Interviewer: A proline sits just past a pair of glycines and a methionine in a loop of our target, a PemK family protein. The binder facing it is an antibody Fv.

The target sequence is: MSHQRGDVVWGPDPFKSSENPRPWLILNNDTHPFGDEQYMTVTLTTTPHDETVPIEDSDWVEGGMPRQSYASPWSVASPKHAALIRRQGRLDESFVQTVIDELETYLHSPADTR

The starting design is: VH: QVQLQESGPGLVKPSETLSLTCTVSGFPVSDRAWHWVRQAPGKGLEWLGVIYKSRTTEYNTPFTSRLTISVDTSKNQFSLKLSSVTAADTAVYYCARAERLSLEHWGQGTLVTVSS VL: EIVLTQSPDFQSVTPKEKVTITCRASQSVDDFLHWYQQKPDQSPKLLIKYVDELVSGIPSRFSGSGSGTDFTLTINSLEAEDAATYYCQQSIIPPWTFGQGTKLEIK

In silico complex, binder last:
Amino acid sequence: MSHQRGDVVWGPDPFKSSENPRPWLILNNDTHPFGDEQYMTVTLTTTPHDETVPIEDSDWVEGGMPRQSYASPWSVASPKHAALIRRQGRLDESFVQTVIDELETYLHSPADTR
Amino acid sequence: QVQLQESGPGLVKPSETLSLTCTVSGFPVSDRAWHWVRQAPGKGLEWLGVIYKSRTTEYNTPFTSRLTISVDTSKNQFSLKLSSVTAADTAVYYCARAERLSLEHWGQGTLVTVSS
Amino acid sequence: EIVLTQSPDFQSVTPKEKVTITCRASQSVDDFLHWYQQKPDQSPKLLIKYVDELVSGIPSRFSGSGSGTDFTLTINSLEAEDAATYYCQQSIIPPWTFGQGTKLEIK
Repeated sequence: MSHQRGDVVWGPDPFKSSENPRPWLILNNDTHPFGDEQYMTVTLTTTPHDETVPIEDSDWVEGGMPRQSYASPWSVASPKHAALIRRQGRLDESFVQTVIDELETYLHSPADTR
Repeated sequence: QVQLQESGPGLVKPSETLSLTCTVSGFPVSDRAWHWVRQAPGKGLEWLGVIYKSRTTEYNTPFTSRLTISVDTSKNQFSLKLSSVTAADTAVYYCARAERLSLEHWGQGTLVTVSS
Repeated sequence: EIVLTQSPDFQSVTPKEKVTITCRASQSVDDFLHWYQQKPDQSPKLLIKYVDELVSGIPSRFSGSGSGTDFTLTINSLEAEDAATYYCQQSIIPPWTFGQGTKLEIK
């Protein structure tokens, strides 16, 4: 019953009480060295920021969220499988790739470009 | 606008398979999640299951062994098959479309009677 | 499975009165709670989605409130056309479930 890339899964917020779960988007592929036990994720939020990635209704291939939601590409976590509660839905691959592309911009050293 | 219309036999014999089709007009069946809901005479609404845009299905627990929901994109339809029916399966059957998590569009419903 | 229990099962009401229908969930459904109206021999009709979002075209005398496990549908100043059966429905976890229904009749 492992979660897949693109799954949106409820789980604890590491900065808040475990009784306040929030949605996390699974980003990792099948080459994760601890696949099925741990995941690479970013959070979803209902509070937009200029750099959040908005989710459109058509981005959901399964399920969905009740409110307009955004992926927060800098809000990374690595939850264990046992800490995740339940799957809410799945976002399509093109959306996941957009989030990963944005996340990568915060990780790479800026090139000398103009 | 999107329109949903159920069709199929109104009478099915016990132990046979109930088979219904929902014809979708004004919207591609490939683009949303599609649901079946039923209502026995004088009773409340009972969710049967869903087929998602991914083509994954989820069925209500009592139906997991008897229910199949499928999509035919060439005809812009989705279908329900319920095997091994009994009189308890007599109901009005509705097809419905979800936007995200609410059922905003419903067919007119079709009564299916299970009787010898 | 999440059980939704509506109250009352039946209510006979006078036009222009305020009507309150409650829905209690067996566990939290957060804001994944919707209300439907069904008139005799008709399909259900979505009235309110996500607790309190009135669907376009639904009269403003309908409103929803609540959170978690306790929800309310309110009809402020009932009209004769509001005689129907009302259902709450949760979509937080499959199987999706409906309340048993509340039938409103006009005195």

How do they meet?

Designer: That proline, target P66, touches both antibody chains, while heavy-chain CDR-H2 lies along target V61 and E62. Numbering is sequential along each chain. All structures and outcomes here are computed predictions, with no assay behind them. Each variant is compared with the reference, the best design so far.

Interviewer: Does heavy-chain L101V with light-chain Y50H and P94K weaken binding?

Designer: Yes, predicted binding falls sharply. In the reference, heavy-chain L101 lies across target G63 through P66, light-chain Y50 rests on P66, and light-chain P94 makes no steady contact. The variant has no reliable placement, and no single mutation can be blamed.

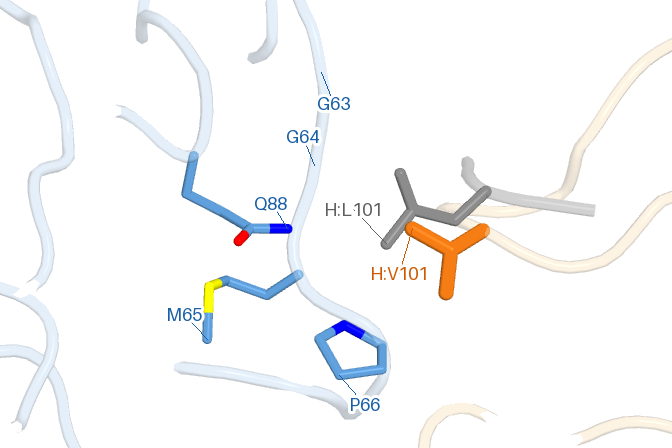
Heavy-chain L101V beside target G63 through P66, with the old side chain gray, the new one orange and target residues blue. Each close-up shows one of several predicted models, with close polar atoms joined by dashes; only those that persist from model to model count as bonds in the text.

Interviewer: What do light-chain D31A, F32Y and I93T do to affinity?

Designer: They greatly reduce predicted affinity. Light-chain D31 touches target P66, F32 spans target W10, P66 and Q88, and I93 only grazes target R86. The new arrangement is too uncertain to show which change matters.

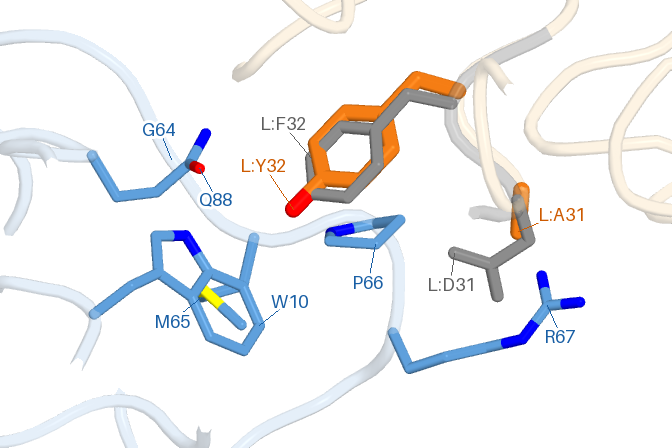
Light-chain F32Y and D31A near target W10, P66, R67 and Q88.

Interviewer: What's the likely effect of heavy-chain S54Y with light-chain Y50W?

Designer: A large predicted loss. Heavy-chain S54 hydrogen bonds to target E62 and the backbone of V61, while light-chain Y50 meets target P66. Bulkier rings may crowd these spots, though there is no dependable pose to confirm it.

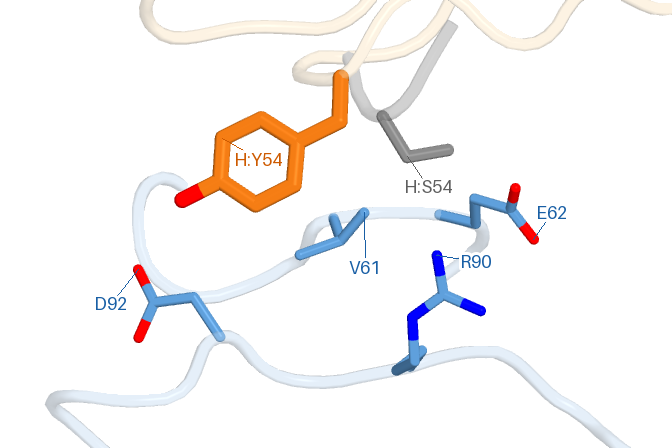
Heavy-chain S54Y near target V61, E62 and R90.

Interviewer: Does light-chain Y50F alone weaken binding?

Designer: Yes, severely, in the prediction, and the complex becomes uncertain. Only a hydroxyl is removed, and the tyrosine's one interaction with the target is packing against P66, which phenylalanine could also manage. The contacts don't explain this result.

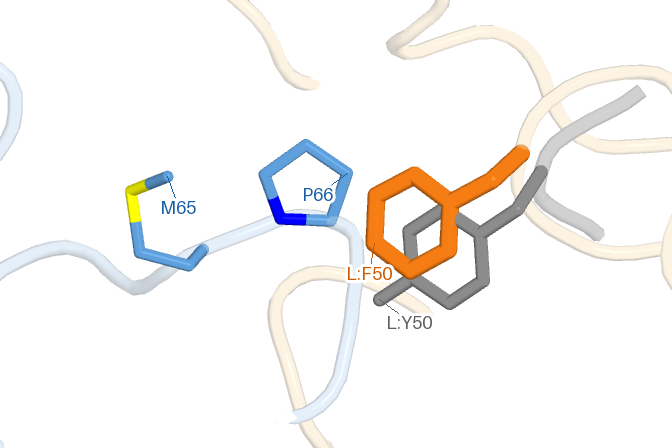
Light-chain Y50F beside target M65 and P66.

Interviewer: A basic question: what do heavy-chain K53G and S54N with light-chain D31M do to affinity?

Designer: Computed affinity drops a long way. Heavy-chain K53 and S54 hydrogen bond to the target backbone at S58 and V61 respectively, and light-chain D31 touches target P66. Glycine might loosen CDR-H2, but the mutations come together and yield no trustworthy structure.

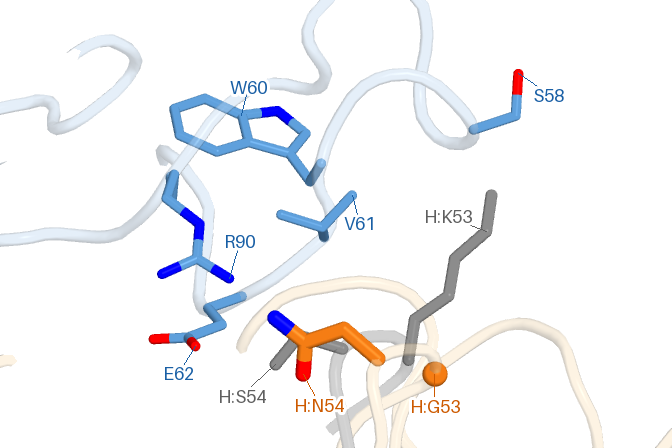
Heavy-chain S54N and K53G, laid onto the reference pose, near target S58, V61 and E62.

Interviewer: What's the likely effect of light-chain F32P?

Designer: Binding is expected to be much weaker. The ring that meets target W10, P66 and Q88 is gone, and no clear pose emerges. Proline also restricts the backbone and lacks an amide hydrogen, so it may distort CDR-L1.

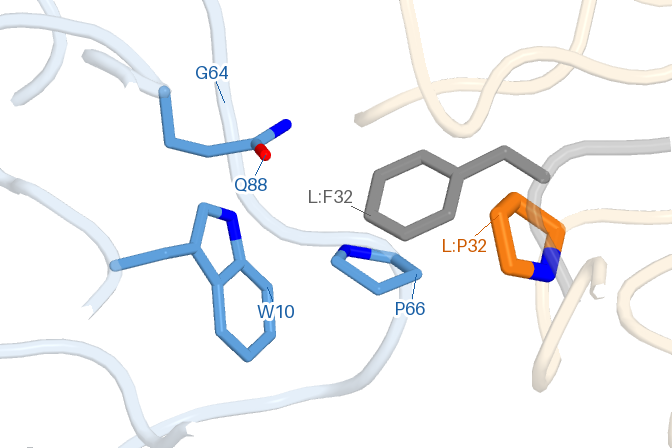
Light-chain F32P near target W10, P66 and Q88.

Interviewer: Do light-chain Y50W and I93L weaken binding?

Designer: Yes, by a wide predicted margin. The tyrosine sits against target P66, and the isoleucine just brushes target R86. Both tryptophan variants lack a convincing fit, hinting that its double ring suits this spot poorly, but neither isolates it.

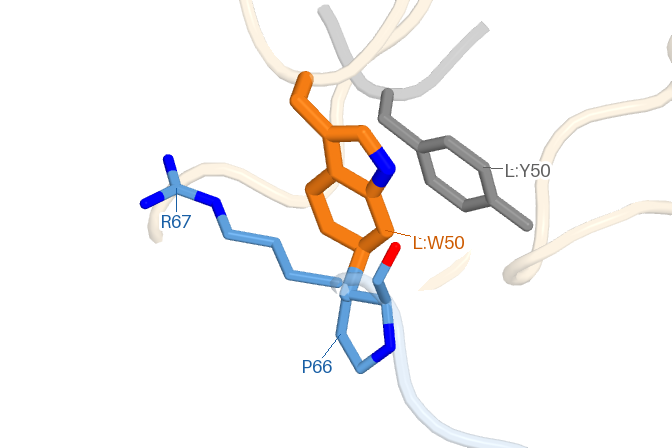
Light-chain Y50W beside target P66 and R67.

Interviewer: What does heavy-chain S54G with light-chain F32R do to affinity?

Designer: It reduces modelled affinity steeply. Glycine removes the hydroxyl that bonds to target E62, and arginine brings a long, charged side chain to the largely nonpolar surface of target W10 and P66. Either could hurt, and the binding geometry is unresolved.

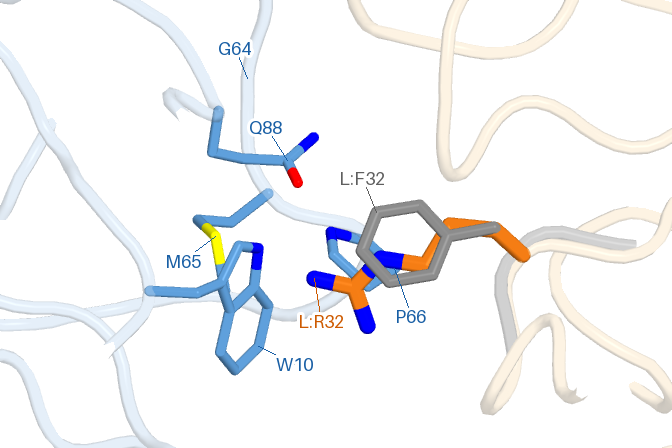
Light-chain F32R, laid onto the reference pose, near target W10, P66 and Q88.

Interviewer: What's the likely effect of light-chain D30L and Y50M?

Designer: A predicted gain in binding. The aspartate has no steady partner, whereas leucine packs against target W10. Methionine keeps the contact with target P66 and also reaches R67. Meanwhile, target D57 loses its salt bridge to heavy-chain R100 and gains contact with heavy-chain R32. Covering the tryptophan with a nonpolar side chain plausibly helps, but the credit belongs to the pair. This becomes the reference.

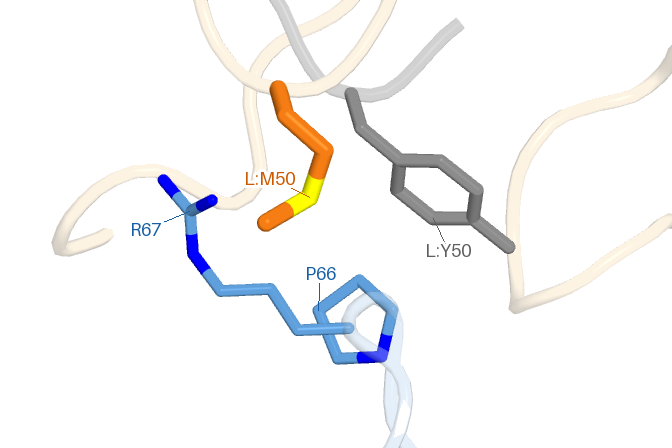
Light-chain Y50M beside target P66 and R67.

Interviewer: Do heavy-chain Y52H and R100I with light-chain I93Y weaken binding?

Designer: Yes, the prediction is far worse. In the new reference, heavy-chain Y52 covers target E62 and G63, heavy-chain R100 touches target P66 and hydrogen bonds to Q68, and light-chain I93 leans on target R86. Separate patches change at once, and the variant cannot be placed reliably.

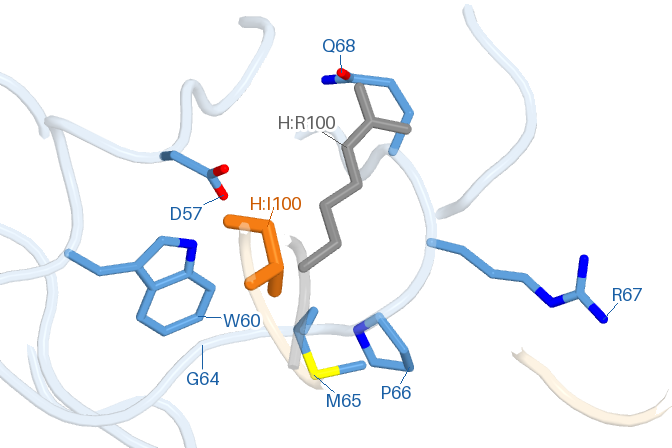
Heavy-chain R100I, laid onto the reference pose, near target D57, P66 and Q68.

Interviewer: What does heavy-chain Y52Q with light-chain D31N do to affinity?

Designer: It reduces predicted affinity. Glutamine still lies against target E62 and hydrogen bonds to the backbone of G63. However, light-chain D31 forms a salt bridge with target R67 in the reference, and neutral asparagine makes no lasting contact. The lost charge pair may be the cost, though losing the tyrosine ring could also contribute.

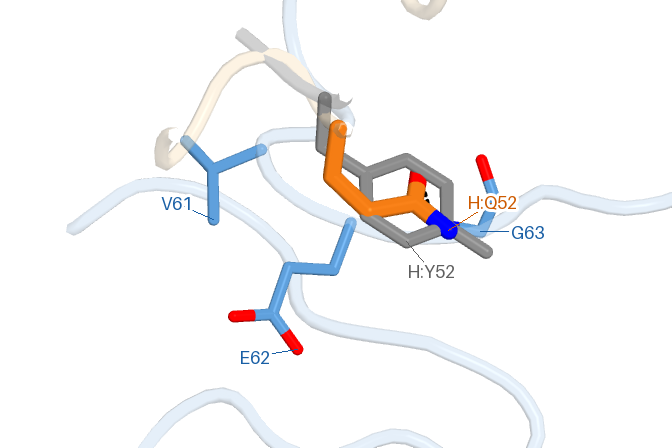
Heavy-chain Y52Q beside target V61, E62 and G63.

Interviewer: What's the likely effect of heavy-chain R100G and L101A?

Designer: A large loss in computed binding. The arginine reaches target P66 and Q68, and the leucine covers target G64, M65 and P66. Trimming both probably leaves CDR-H3 little surface to offer this loop, and no credible pose remains.

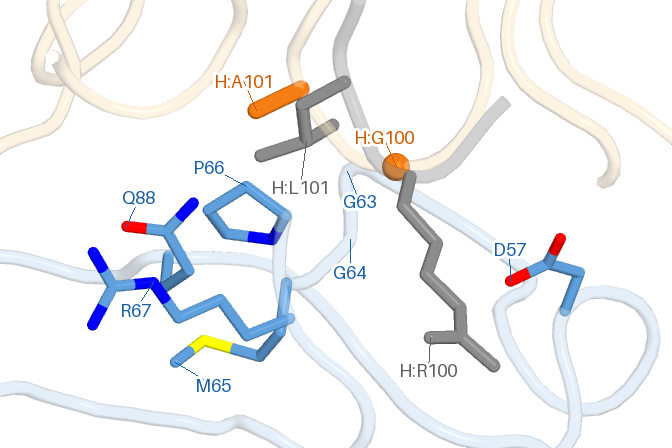
Heavy-chain L101A and R100G near target D57 and G63 through R67.

Interviewer: Does light-chain F32S weaken binding?

Designer: No, it is predicted to strengthen it. Phenylalanine touches target W10 and P66. Serine keeps only P66, while light-chain I92 now meets target W10. With light-chain L30 also on that tryptophan, a small residue may let its neighbours settle without proline's backbone constraint or arginine's bulk. The earlier mutations here lack that leucine, so the comparison is imperfect. F32S joins the reference.

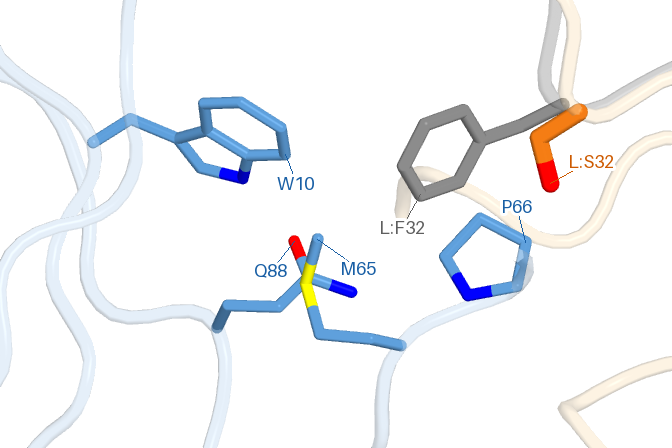
Light-chain F32S near target W10, P66 and Q88.

Interviewer: What do heavy-chain Y52D and T56E with light-chain I93Q do to affinity?

Designer: They cut expected affinity drastically. Heavy-chain Y52 lies over target E62 and G63, heavy-chain T56 skims E62, and light-chain I93 contacts target R86. New carboxylates beside a glutamate suggest repulsion, although no firm structure supports that inference.

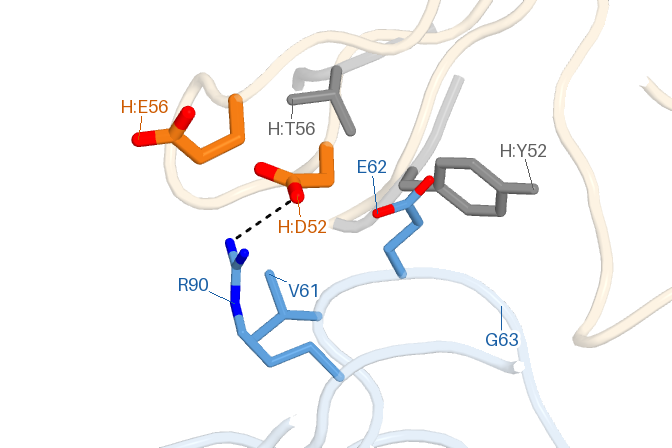
Heavy-chain Y52D and T56E near target E62, G63 and R90.

Interviewer: What's the likely effect of heavy-chain L101V with light-chain M50Y?

Designer: A predicted loss. Valine touches target G64, M65 and P66, just as leucine does. Tyrosine keeps target P66 but gives up methionine's reach to R67. Heavy-chain R100 also stops packing against target P66 and Q68. The fit around the loop may be looser, but neither mutation is isolated.

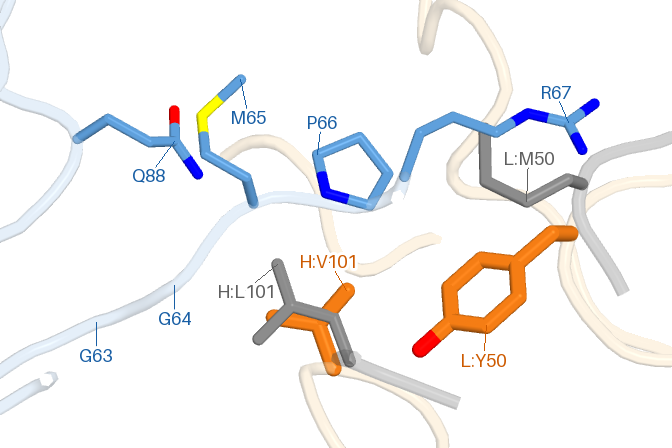
Heavy-chain L101V and light-chain M50Y around target G63 through R67.

Interviewer: Does heavy-chain Y52V with light-chain I93V weaken binding?

Designer: Yes, modelled binding is far weaker. Both side chains shrink, so they may fall short of their partners: target E62 and G63 for the tyrosine, and target R86 for the isoleucine. The variant's position is too doubtful to tell.

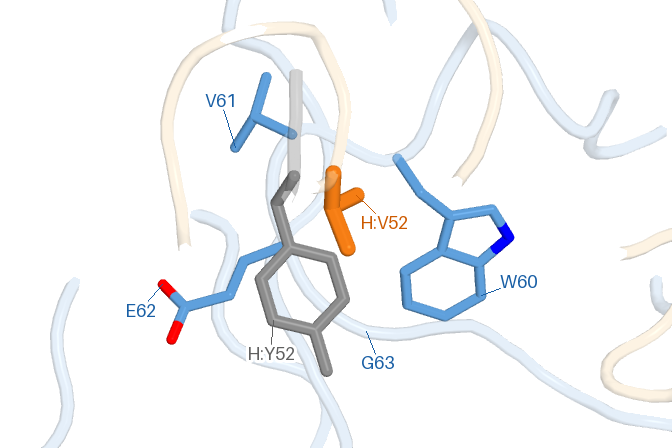
Heavy-chain Y52V, laid onto the reference pose, near target V61, E62 and G63.

Interviewer: What do heavy-chain R32K and T56N with light-chain M50Y do to affinity?

Designer: They raise predicted affinity. Where threonine hardly reaches target E62, asparagine packs against it and forms a hydrogen bond, as suits an amide beside a carboxylate. Lysine drops the arginine's contact with target D57, and heavy-chain R100 regains its salt bridge there. Tyrosine holds target P66 but not R67. CDR-H2 also trades one hydrogen bond to target V61 for another and loses contact with G63. The new polar contacts may outweigh the losses, though no mutation earns sole credit. All three are kept.

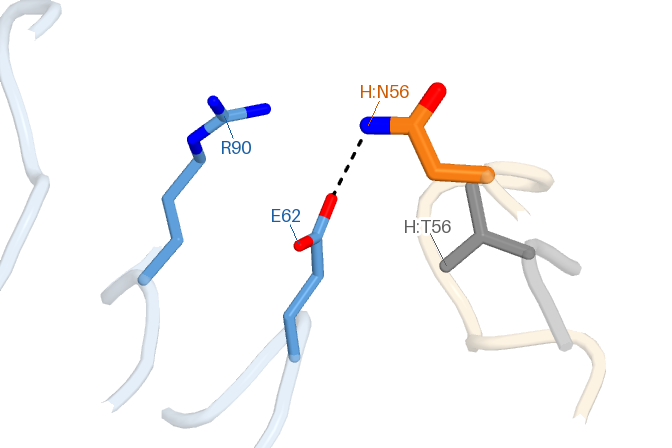
Heavy-chain T56N near target E62 and R90.

Interviewer: Which design ranks best overall?

Designer: That one, with a confidently modelled interface and far better predicted binding than the start. It carries heavy-chain R32K and T56N and light-chain D30L and F32S, with light-chain position 50 back to tyrosine.

Its sequence is: VH: QVQLQESGPGLVKPSETLSLTCTVSGFPVSDKAWHWVRQAPGKGLEWLGVIYKSRNTEYNTPFTSRLTISVDTSKNQFSLKLSSVTAADTAVYYCARAERLSLEHWGQGTLVTVSS VL: EIVLTQSPDFQSVTPKEKVTITCRASQSVLDSLHWYQQKPDQSPKLLIKYVDELVSGIPSRFSGSGSGTDFTLTINSLEAEDAATYYCQQSIIPPWTFGQGTKLEIK

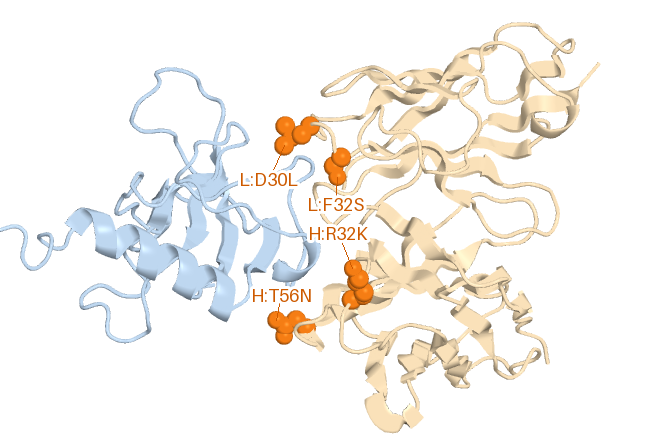
The whole final complex, with the target pale blue, the binder pale orange and side chains that differ from the start as orange spheres.

Interviewer: So what does this target want from a binder?

Designer: The predictions favor a grip along the target loop from V61 to R67. Around target V61 and E62, that means backbone hydrogen bonds from heavy-chain K53 and S54, compact neutral donors at heavy-chain 54 and 56, and tyrosine at heavy-chain 52. Target G63 through P66 takes nonpolar cover from heavy-chain L101, joined at the proline by light-chain I92 and a tyrosine or methionine at light-chain 50.

At the edges, the favored design pairs heavy-chain R100 with target D57 and light-chain D31 with target R67. It sets light-chain L30 on target W10, with a small serine nearby at light-chain 32, and light-chain I93 against target R86.

The predictions disfavor light-chain F32P and Y50F individually. They also argue against acids near target E62, shortened CDR-H3 side chains, and bulkier rings at heavy-chain 54 or light-chain 50, although those cautions rest on combined mutations.